Side-chain changes in a helical minibinder against HlyU

The surface of HlyU that this binder covers is mostly helical and rich in leucine and alanine, with charged side chains along its margins. HlyU is a transcriptional activator from Alphaproteobacteria, and the sequence used here may represent just one domain.

Target sequence: MKTRNPDPSFAAEAACTLLRALASPHRLMMMCALLDRDRSVGELAETLGMRIANVSQHLTLLRKDGLVTARRDGQTVWYAIASPAARELLAALHGIYCTPAAGDVPSSNTRQAPSSDKRPPR

Starting binder: HKKIEKIIEIIEILIEFLEILAKLAKNAKNAEEFEKKARKYLEELKEEVRKEFSEEETEALAELAEKLLAEILKFMKKQ

Folding the sequences together gives this model.
Amino acid sequence: MKTRNPDPSFAAEAACTLLRALASPHRLMMMCALLDRDRSVGELAETLGMRIANVSQHLTLLRKDGLVTARRDGQTVWYAIASPAARELLAALHGIYCTPAAGDVPSSNTRQAPSSDKRPPR
Amino acid sequence: HKKIEKIIEIIEILIEFLEILAKLAKNAKNAEEFEKKARKYLEELKEEVRKEFSEEETEALAELAEKLLAEILKFMKKQ
């Protein structure tokens, strides 16, 4: 079949790509922080307690998937949600997802912490 | 932490839903057959979600799933 003429399953696969990009705690929190206004890398890093380099790396992934867009205003680069589908998804989940503050509590993971296999980028 | 994990869980459920919808769309004879099977699966999914999630969370998931299904149906009917 033609690679450009989408079959019916193509729309579902495109939606999967969107959802997979959001299935990351850091990227989800960043997108939720962008829901009410545009933010710079530094602001996202401060708000979420993340290193600037990590935020930049996630923003690059989100931009590649079409979920955010960047604009330069002077010396600052501002990010905004670029996907109406992502915005609708996040708005629908807003009541469930109360605040990044609940995830900001610094506490030791001494119990059911997912001891991931790898590379703790702390 | 737990709220983020719950939201991720909802997103993963929607991904599974879409993967099944893609398979159904590829194998269905027409949009009517696809819609019938997809809505049956959606109802089964809602029943399972209610067991682990609040009514508000289940409604949000259902609303999102309905929108995704509607977009795929619109695409199929354009064909």

The binder has 79 residues and meets the target with its first and third helices. Each mutant is made from the working design, the best so far, and compared with it. Nothing here was made or assayed; all structures and binding effects are computed predictions.

The first mutant is Lys6Arg, in helix 1, where the lysine has no lasting contact with the target. The change is predicted to be neutral and is not kept. Arginine finds no steady partner either, and the positive charge is conserved.

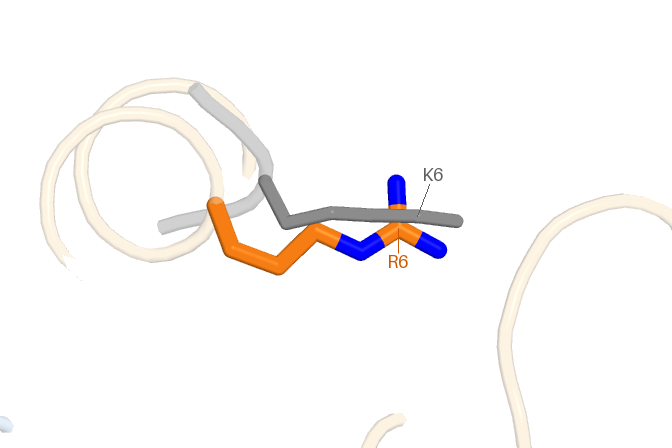
Lys6Arg, with the old binder overlaid on the new pose and no target residue near enough to draw; close-ups show old side chains in gray, new ones in orange and target residues in blue. Each close-up shows one of several predicted models, with close polar atoms joined by dashes; some don't hold up in repeat predictions, and the text doesn't count them.

Ile4Phe + Ile11Met + Ile15Gln + Ala25Tyr alters much of helix 1. On the target, Ile4 rests against Pro25, Leu28 and Met29, Ile11 against Leu19 and Leu22, Ile15 against Leu19 and Arg20, and Ala25 against Pro8. The mutant is a poorer predicted binder and is dropped. It cannot be placed reliably on the target, so its contacts are unknown. Reshaping so much of the nonpolar face may spoil the fit, but no single change can be blamed.

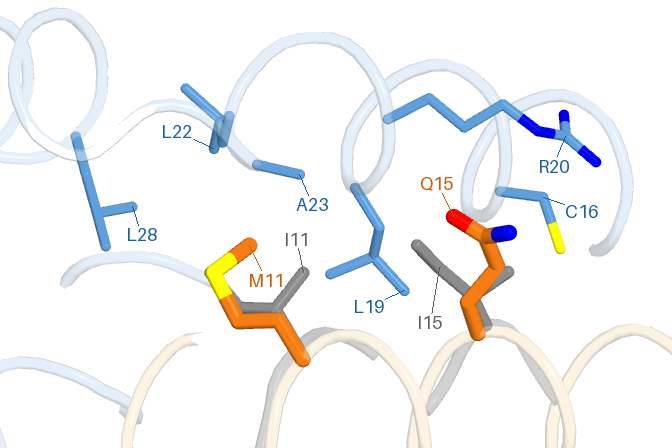
Ile11Met and Ile15Gln beside target Leu19, Arg20, Leu22 and Leu28.

Next comes Leu18Glu + Ala25Gln. The binder's Leu18 lies across target Ala12, Ala15, Cys16 and Leu19, and its Ala25 meets target Pro8. Together the changes are predicted to be neutral, so the working design stands. Glu18 retains only target Ala12, which Gln25 grazes. Meanwhile binder Ile11 gains target Leu28 and Leu93, and binder Leu14 gains target Leu19, perhaps offsetting the losses.

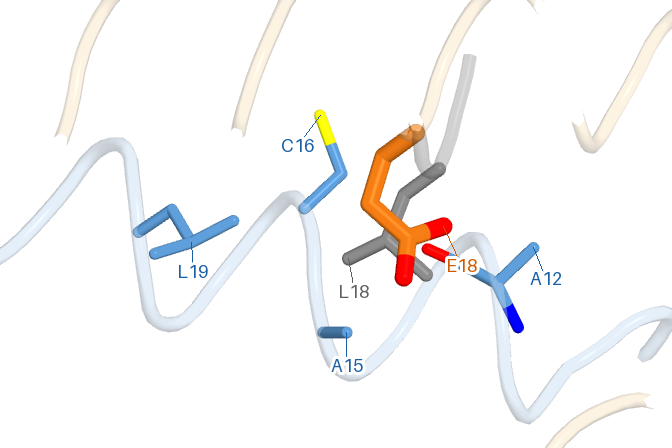
Leu18Glu with target Ala12, Ala15, Cys16 and Leu19.

Phe75Leu replaces a ring in helix 3 that sits against target Pro8 and Ala11. This is computed to be favorable, and the mutant becomes the working design. Leucine keeps Pro8 and gives up Ala11, while binder Ala25 picks up target Ser9. A smaller nonpolar side chain may let the binder settle more comfortably against the start of this target helix.

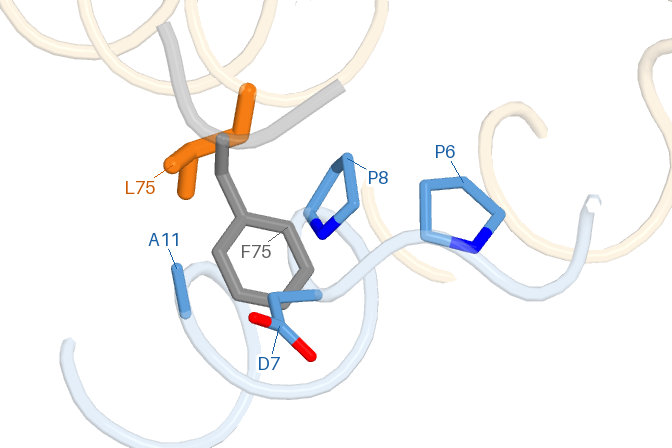
Phe75Leu with target Pro6, Asp7, Pro8 and Ala11.

Ala60Val, also in helix 3, enlarges a residue that touches target Ile96. The result is a better predicted binder, and valine is carried forward. It reaches target Ala92 as well as Ile96, so its extra methyl groups probably fill nonpolar space that alanine leaves open.

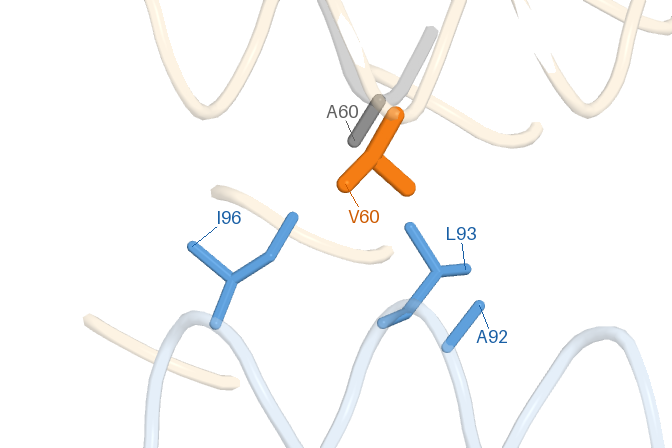
Ala60Val with target Ala92, Leu93 and Ile96.

In Leu14Tyr + Glu56Phe, the leucine of helix 1 only brushes target Leu19 and Leu89, and the glutamate of helix 3 leans on target Ile96. The pair is predicted to be strongly deleterious and is rejected. Tyr14 meets Leu89 and Phe56 keeps Ile96, but binder Leu18 loses target Ala12 and binder Val60 loses target Ala92. One or both rings may push neighboring side chains out of place.

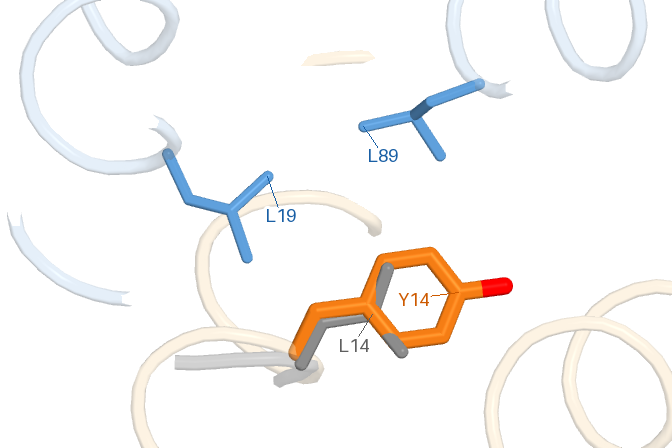
Leu14Tyr with target Leu19 and Leu89.

Ile8Val removes a carbon from a helix 1 side chain nestled among target Ala23, Ser24, Pro25 and Leu28. The change is computed to be unfavorable, and isoleucine stays. Valine falls short of Ser24 and Leu28, and although binder Ile7 gains target Ile96, binder Lys6 and Ile10 both lose target Tyr97. This site appears to need the reach of isoleucine.

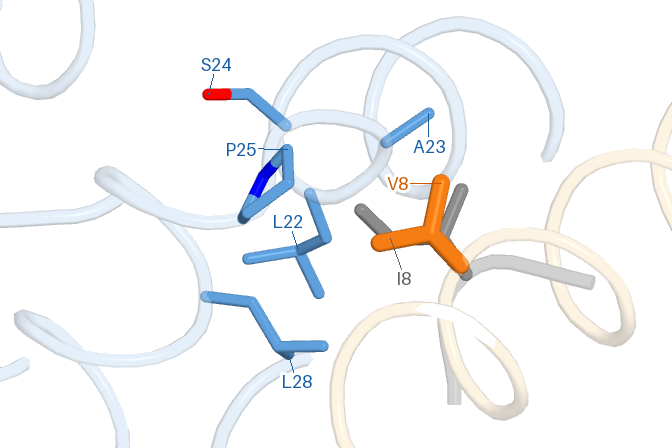
Ile8Val with target Ala23, Ser24, Pro25 and Leu28.

Ala25Gly takes away the binder methyl group that contacts target Pro8 and Ser9. A poorer predicted binder results, and it is set aside. Glycine hardly reaches either residue, and binder Leu75 and Gln79 also let go of Pro8. Since glutamine was tolerated here alongside Leu18Glu, the likely problem is having no side chain at all, which also tends to destabilize a helix.

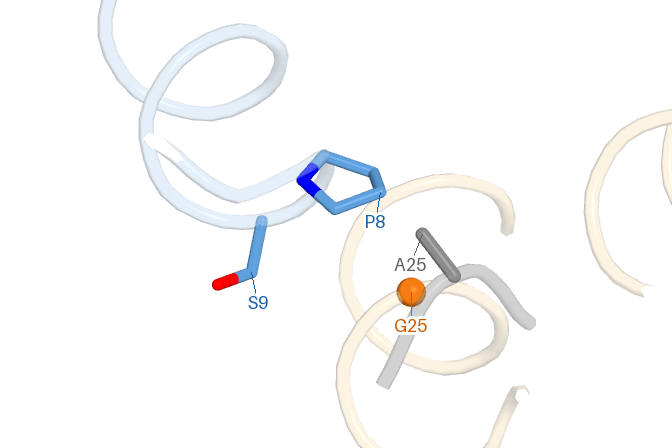
Ala25Gly with target Pro8 and Ser9.

Glu56Asp + Gln79Val changes the glutamate lying on target Ile96 and the binder's last residue, which lies on target Pro8. The combination is computed to be highly unfavorable and is discarded. The shorter Asp56 scarcely meets Ile96, Val79 has no stable contact, and binder Ile11 loses target Leu89. Both ends of the interface seem to loosen, though their contributions cannot be separated.

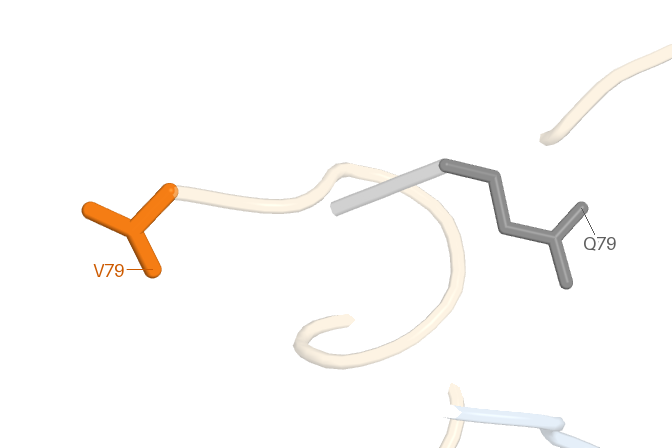
Gln79Val, with the old binder overlaid on the new pose and no target residue within drawing range.

Lys3Val acts at the start of helix 1, where the lysine rests on target Tyr97 and hydrogen bonds to its backbone. The change is predicted to be beneficial and joins the working design. Valine forfeits that bond but stays against Tyr97, and the backbone of binder Ala22 gains a hydrogen bond to target Ser9. An exposed hydrogen bond competes with water, so compact nonpolar contact may be worth more here.

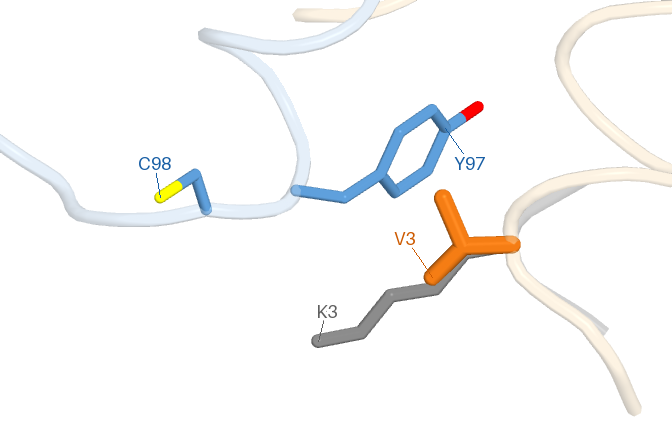
Lys3Val with target Tyr97 and Cys98.

Glu19Asp + Lys67Leu involves the salt bridges from binder Glu19 to target Arg20 and from binder Lys67 to target Glu88. This mutant is a much poorer predicted binder and is not retained. Asp19 still pairs with Arg20, whereas Leu67 loses Glu88 and finds nothing in its place. The new hydrogen bond to target Ser9 also disappears. The broken charge pair is a plausible cause, but the shorter aspartate may contribute.

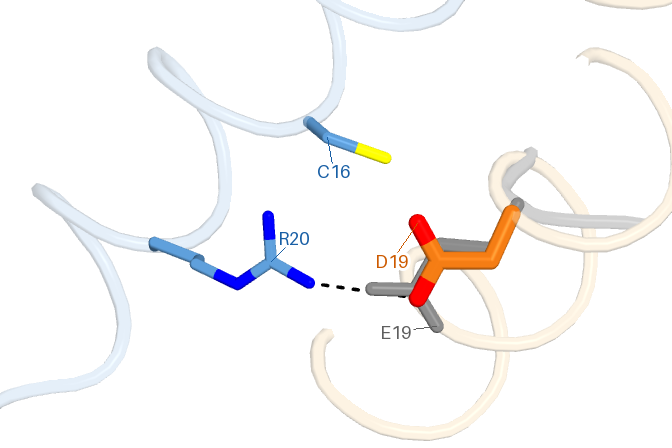
Glu19Asp with target Cys16 and Arg20.

In Leu18Trp + Gln79Arg, the leucine now covers target Ala12, Ala15 and Cys16, while the glutamine has no steady partner in the current model. The predicted effect is strongly deleterious, and neither change is kept. Trp18 adds target Leu19 and Arg79 skims target Met1, but binder Ile8 loses target Ser24 and the bond to target Ser9 goes. The bulky indole may prop helix 1 away from the surface, although the arginine could share the blame.

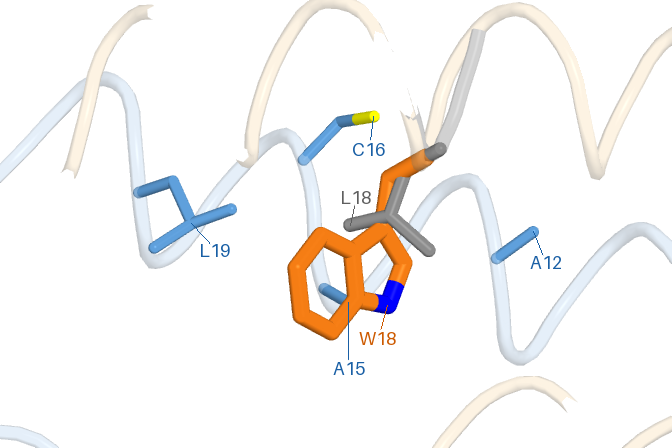
Leu18Trp with target Ala12, Ala15, Cys16 and Leu19.

Ile7Val + Ile15Ala + Ala22Asp + Leu75Phe spans both binding helices. Ile7 contacts target Leu28, Leu93 and Tyr97, Ile15 contacts target Leu19 and Arg20, Ala22 bonds to target Ser9, and Leu75 meets target Pro6 and Pro8. The set is computed to be very unfavorable and is abandoned. Val7 keeps its partners, but Ala15 loses Arg20, Phe75 merely grazes target Asp7, and Asp22 sits close to target Glu13. Thinner packing and repulsion between like charges could both matter.

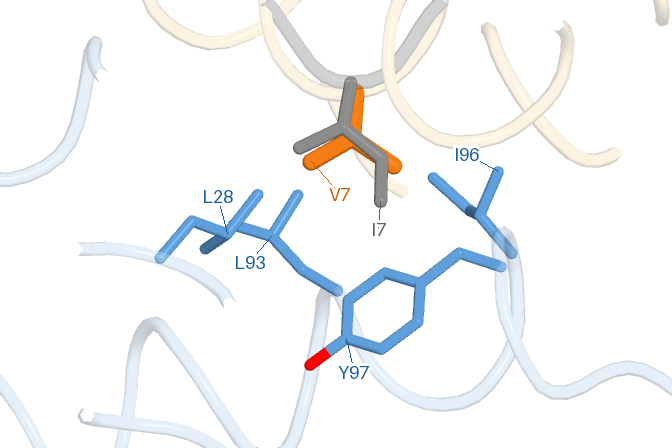
Ile7Val with target Leu28, Leu93, Ile96 and Tyr97, the old binder overlaid on the new pose.

Leu14Met returns to the binder leucine that lightly touches target Leu19 and Leu89. Binding is predicted to suffer greatly, so leucine remains. Methionine presses on Leu89, while contacts with target Ser9, Ser24 and Ile96 are lost elsewhere. As with tyrosine, closer contact with Leu89 accompanies losses at other sites, suggesting that a longer side chain here disturbs the seating of the helices.

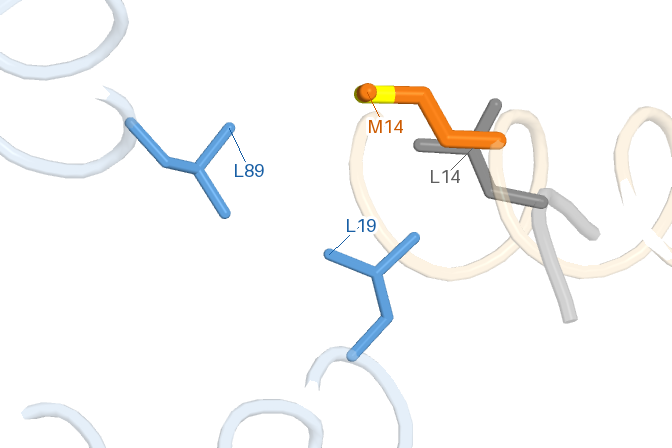
Leu14Met with target Leu19 and Leu89.

Ile7Met + Leu68Tyr pairs the helix 1 residue on target Leu28, Leu93 and Tyr97 with a helix 3 leucine that has no regular target contact. The mutant is a better predicted binder and takes over as the working design. Met7 keeps those partners and extends to target Cys32, and Tyr68 reaches target Ala15. Binder Leu64 trades target Leu93 for Ala92. Either new side chain, or both, may help by covering more nonpolar surface.

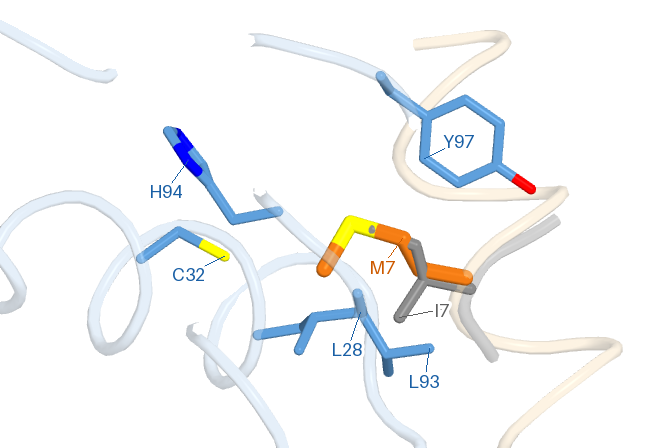
Ile7Met with target Leu28, Cys32, Leu93 and Tyr97.

In Leu18Thr + Arg39Lys + Glu56Lys + Ile72Val, Leu18 starts out against target Ala15, Cys16 and Leu19, Glu56 against target Ile96, and Ile72 against target Pro8 and Ala12. Arg39, in helix 2, makes no steady target contact. The combination is predicted to be beneficial, and all four changes are adopted. Thr18 gives up Leu19, and the other three leave their contacts as they were. Binder Ile11 gains target Ala23, binder Leu14 settles on target Leu19, and binder Gln79 hydrogen bonds to the backbone of target Pro6. Smaller side chains at 18 and 72 may allow a closer approach, but none of the changes is isolated.

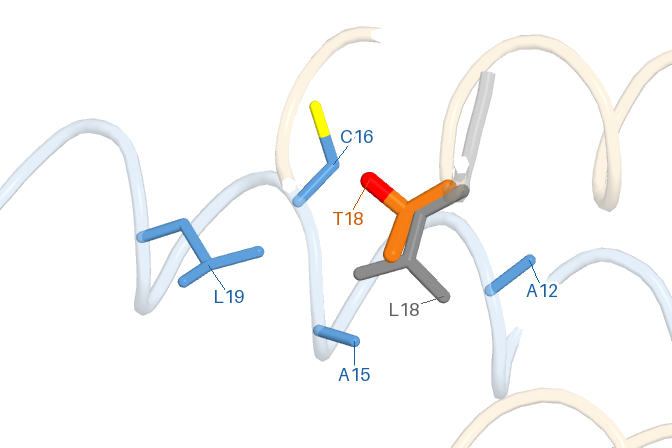
Leu18Thr with target Ala12, Ala15, Cys16 and Leu19.

Lys6Thr shortens a binder side chain that now lies along target Tyr97. The computed effect is neutral, and lysine is retained. Threonine only just reaches the tyrosine, binder Thr18 loses target Ala15, and the bond to target Pro6 vanishes. These contacts seem to count for little.

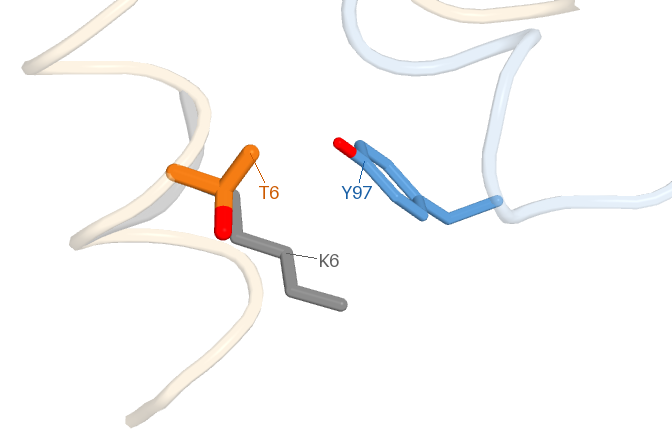
Lys6Thr with target Tyr97.

Lys6Arg + Glu47Lys alters that same lysine on target Tyr97, plus a helix 2 glutamate with no steady target contact. The mutant is neither a better nor a poorer predicted binder, so the working design is unchanged. Arg6 stays on Tyr97, Lys47 finds no partner, and the bond to target Pro6 again proves dispensable. Position 6 appears to be permissive.

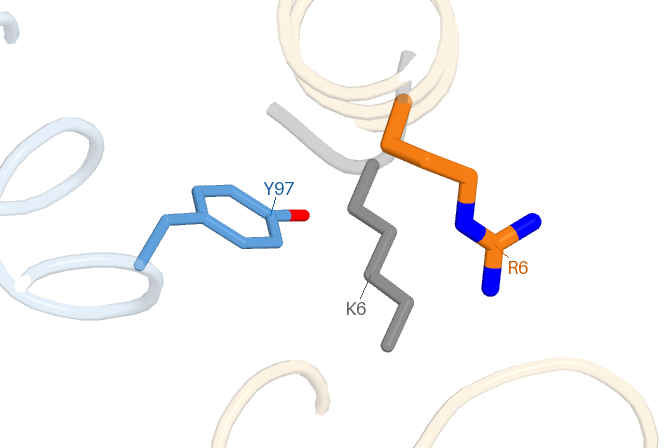
Lys6Arg with target Tyr97.

The best design overall carries Lys3Val + Ile7Met + Leu18Thr + Arg39Lys + Glu56Lys + Ala60Val + Leu68Tyr + Ile72Val + Phe75Leu. It is a far better predicted binder than the starting design, and its interface is modelled with confidence.

Final binder: HKVIEKMIEIIEILIEFTEILAKLAKNAKNAEEFEKKAKKYLEELKEEVRKEFSEKETEVLAELAEKYLAEVLKLMKKQ

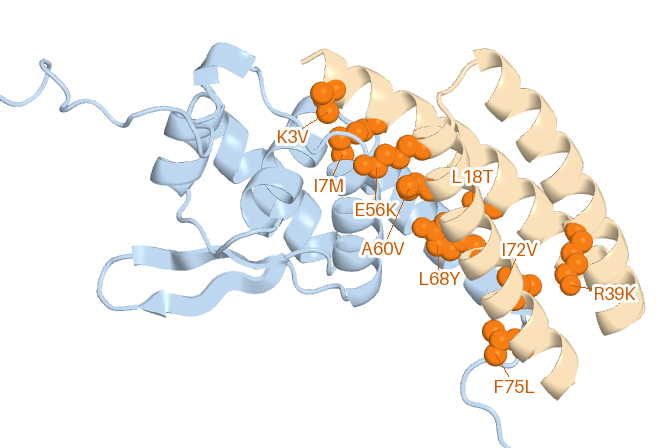
The whole final complex, with the target in pale blue, the binder in pale orange and side chains that differ from the start as orange spheres.

The predictions favor a closely fitted aliphatic face on helix 1, with isoleucines at binder positions 4, 8, 11 and 15 covering the target from Leu19 to Met29. Around target Ala92, Leu93, Ile96 and Tyr97, they favor valine at binder positions 3 and 60 and keep leucine at 64. Binder Met7 and Tyr68, successful as a pair, extend the nonpolar coverage. Near target Pro8, Ala12 and Ala15, modest side chains suit the surface: binder Ala25 and Leu75, with Thr18 and Val72 supported only as part of a group. The salt bridges from binder Glu19 to target Arg20 and from binder Lys67 to target Glu88 appear worth preserving.

The predictions argue against lengthening binder Leu14, shortening Ile8 or putting glycine at 25. Less certainly, since these came in combinations, they discourage a large ring at binder position 18 and an acidic side chain at 22, next to target Glu13.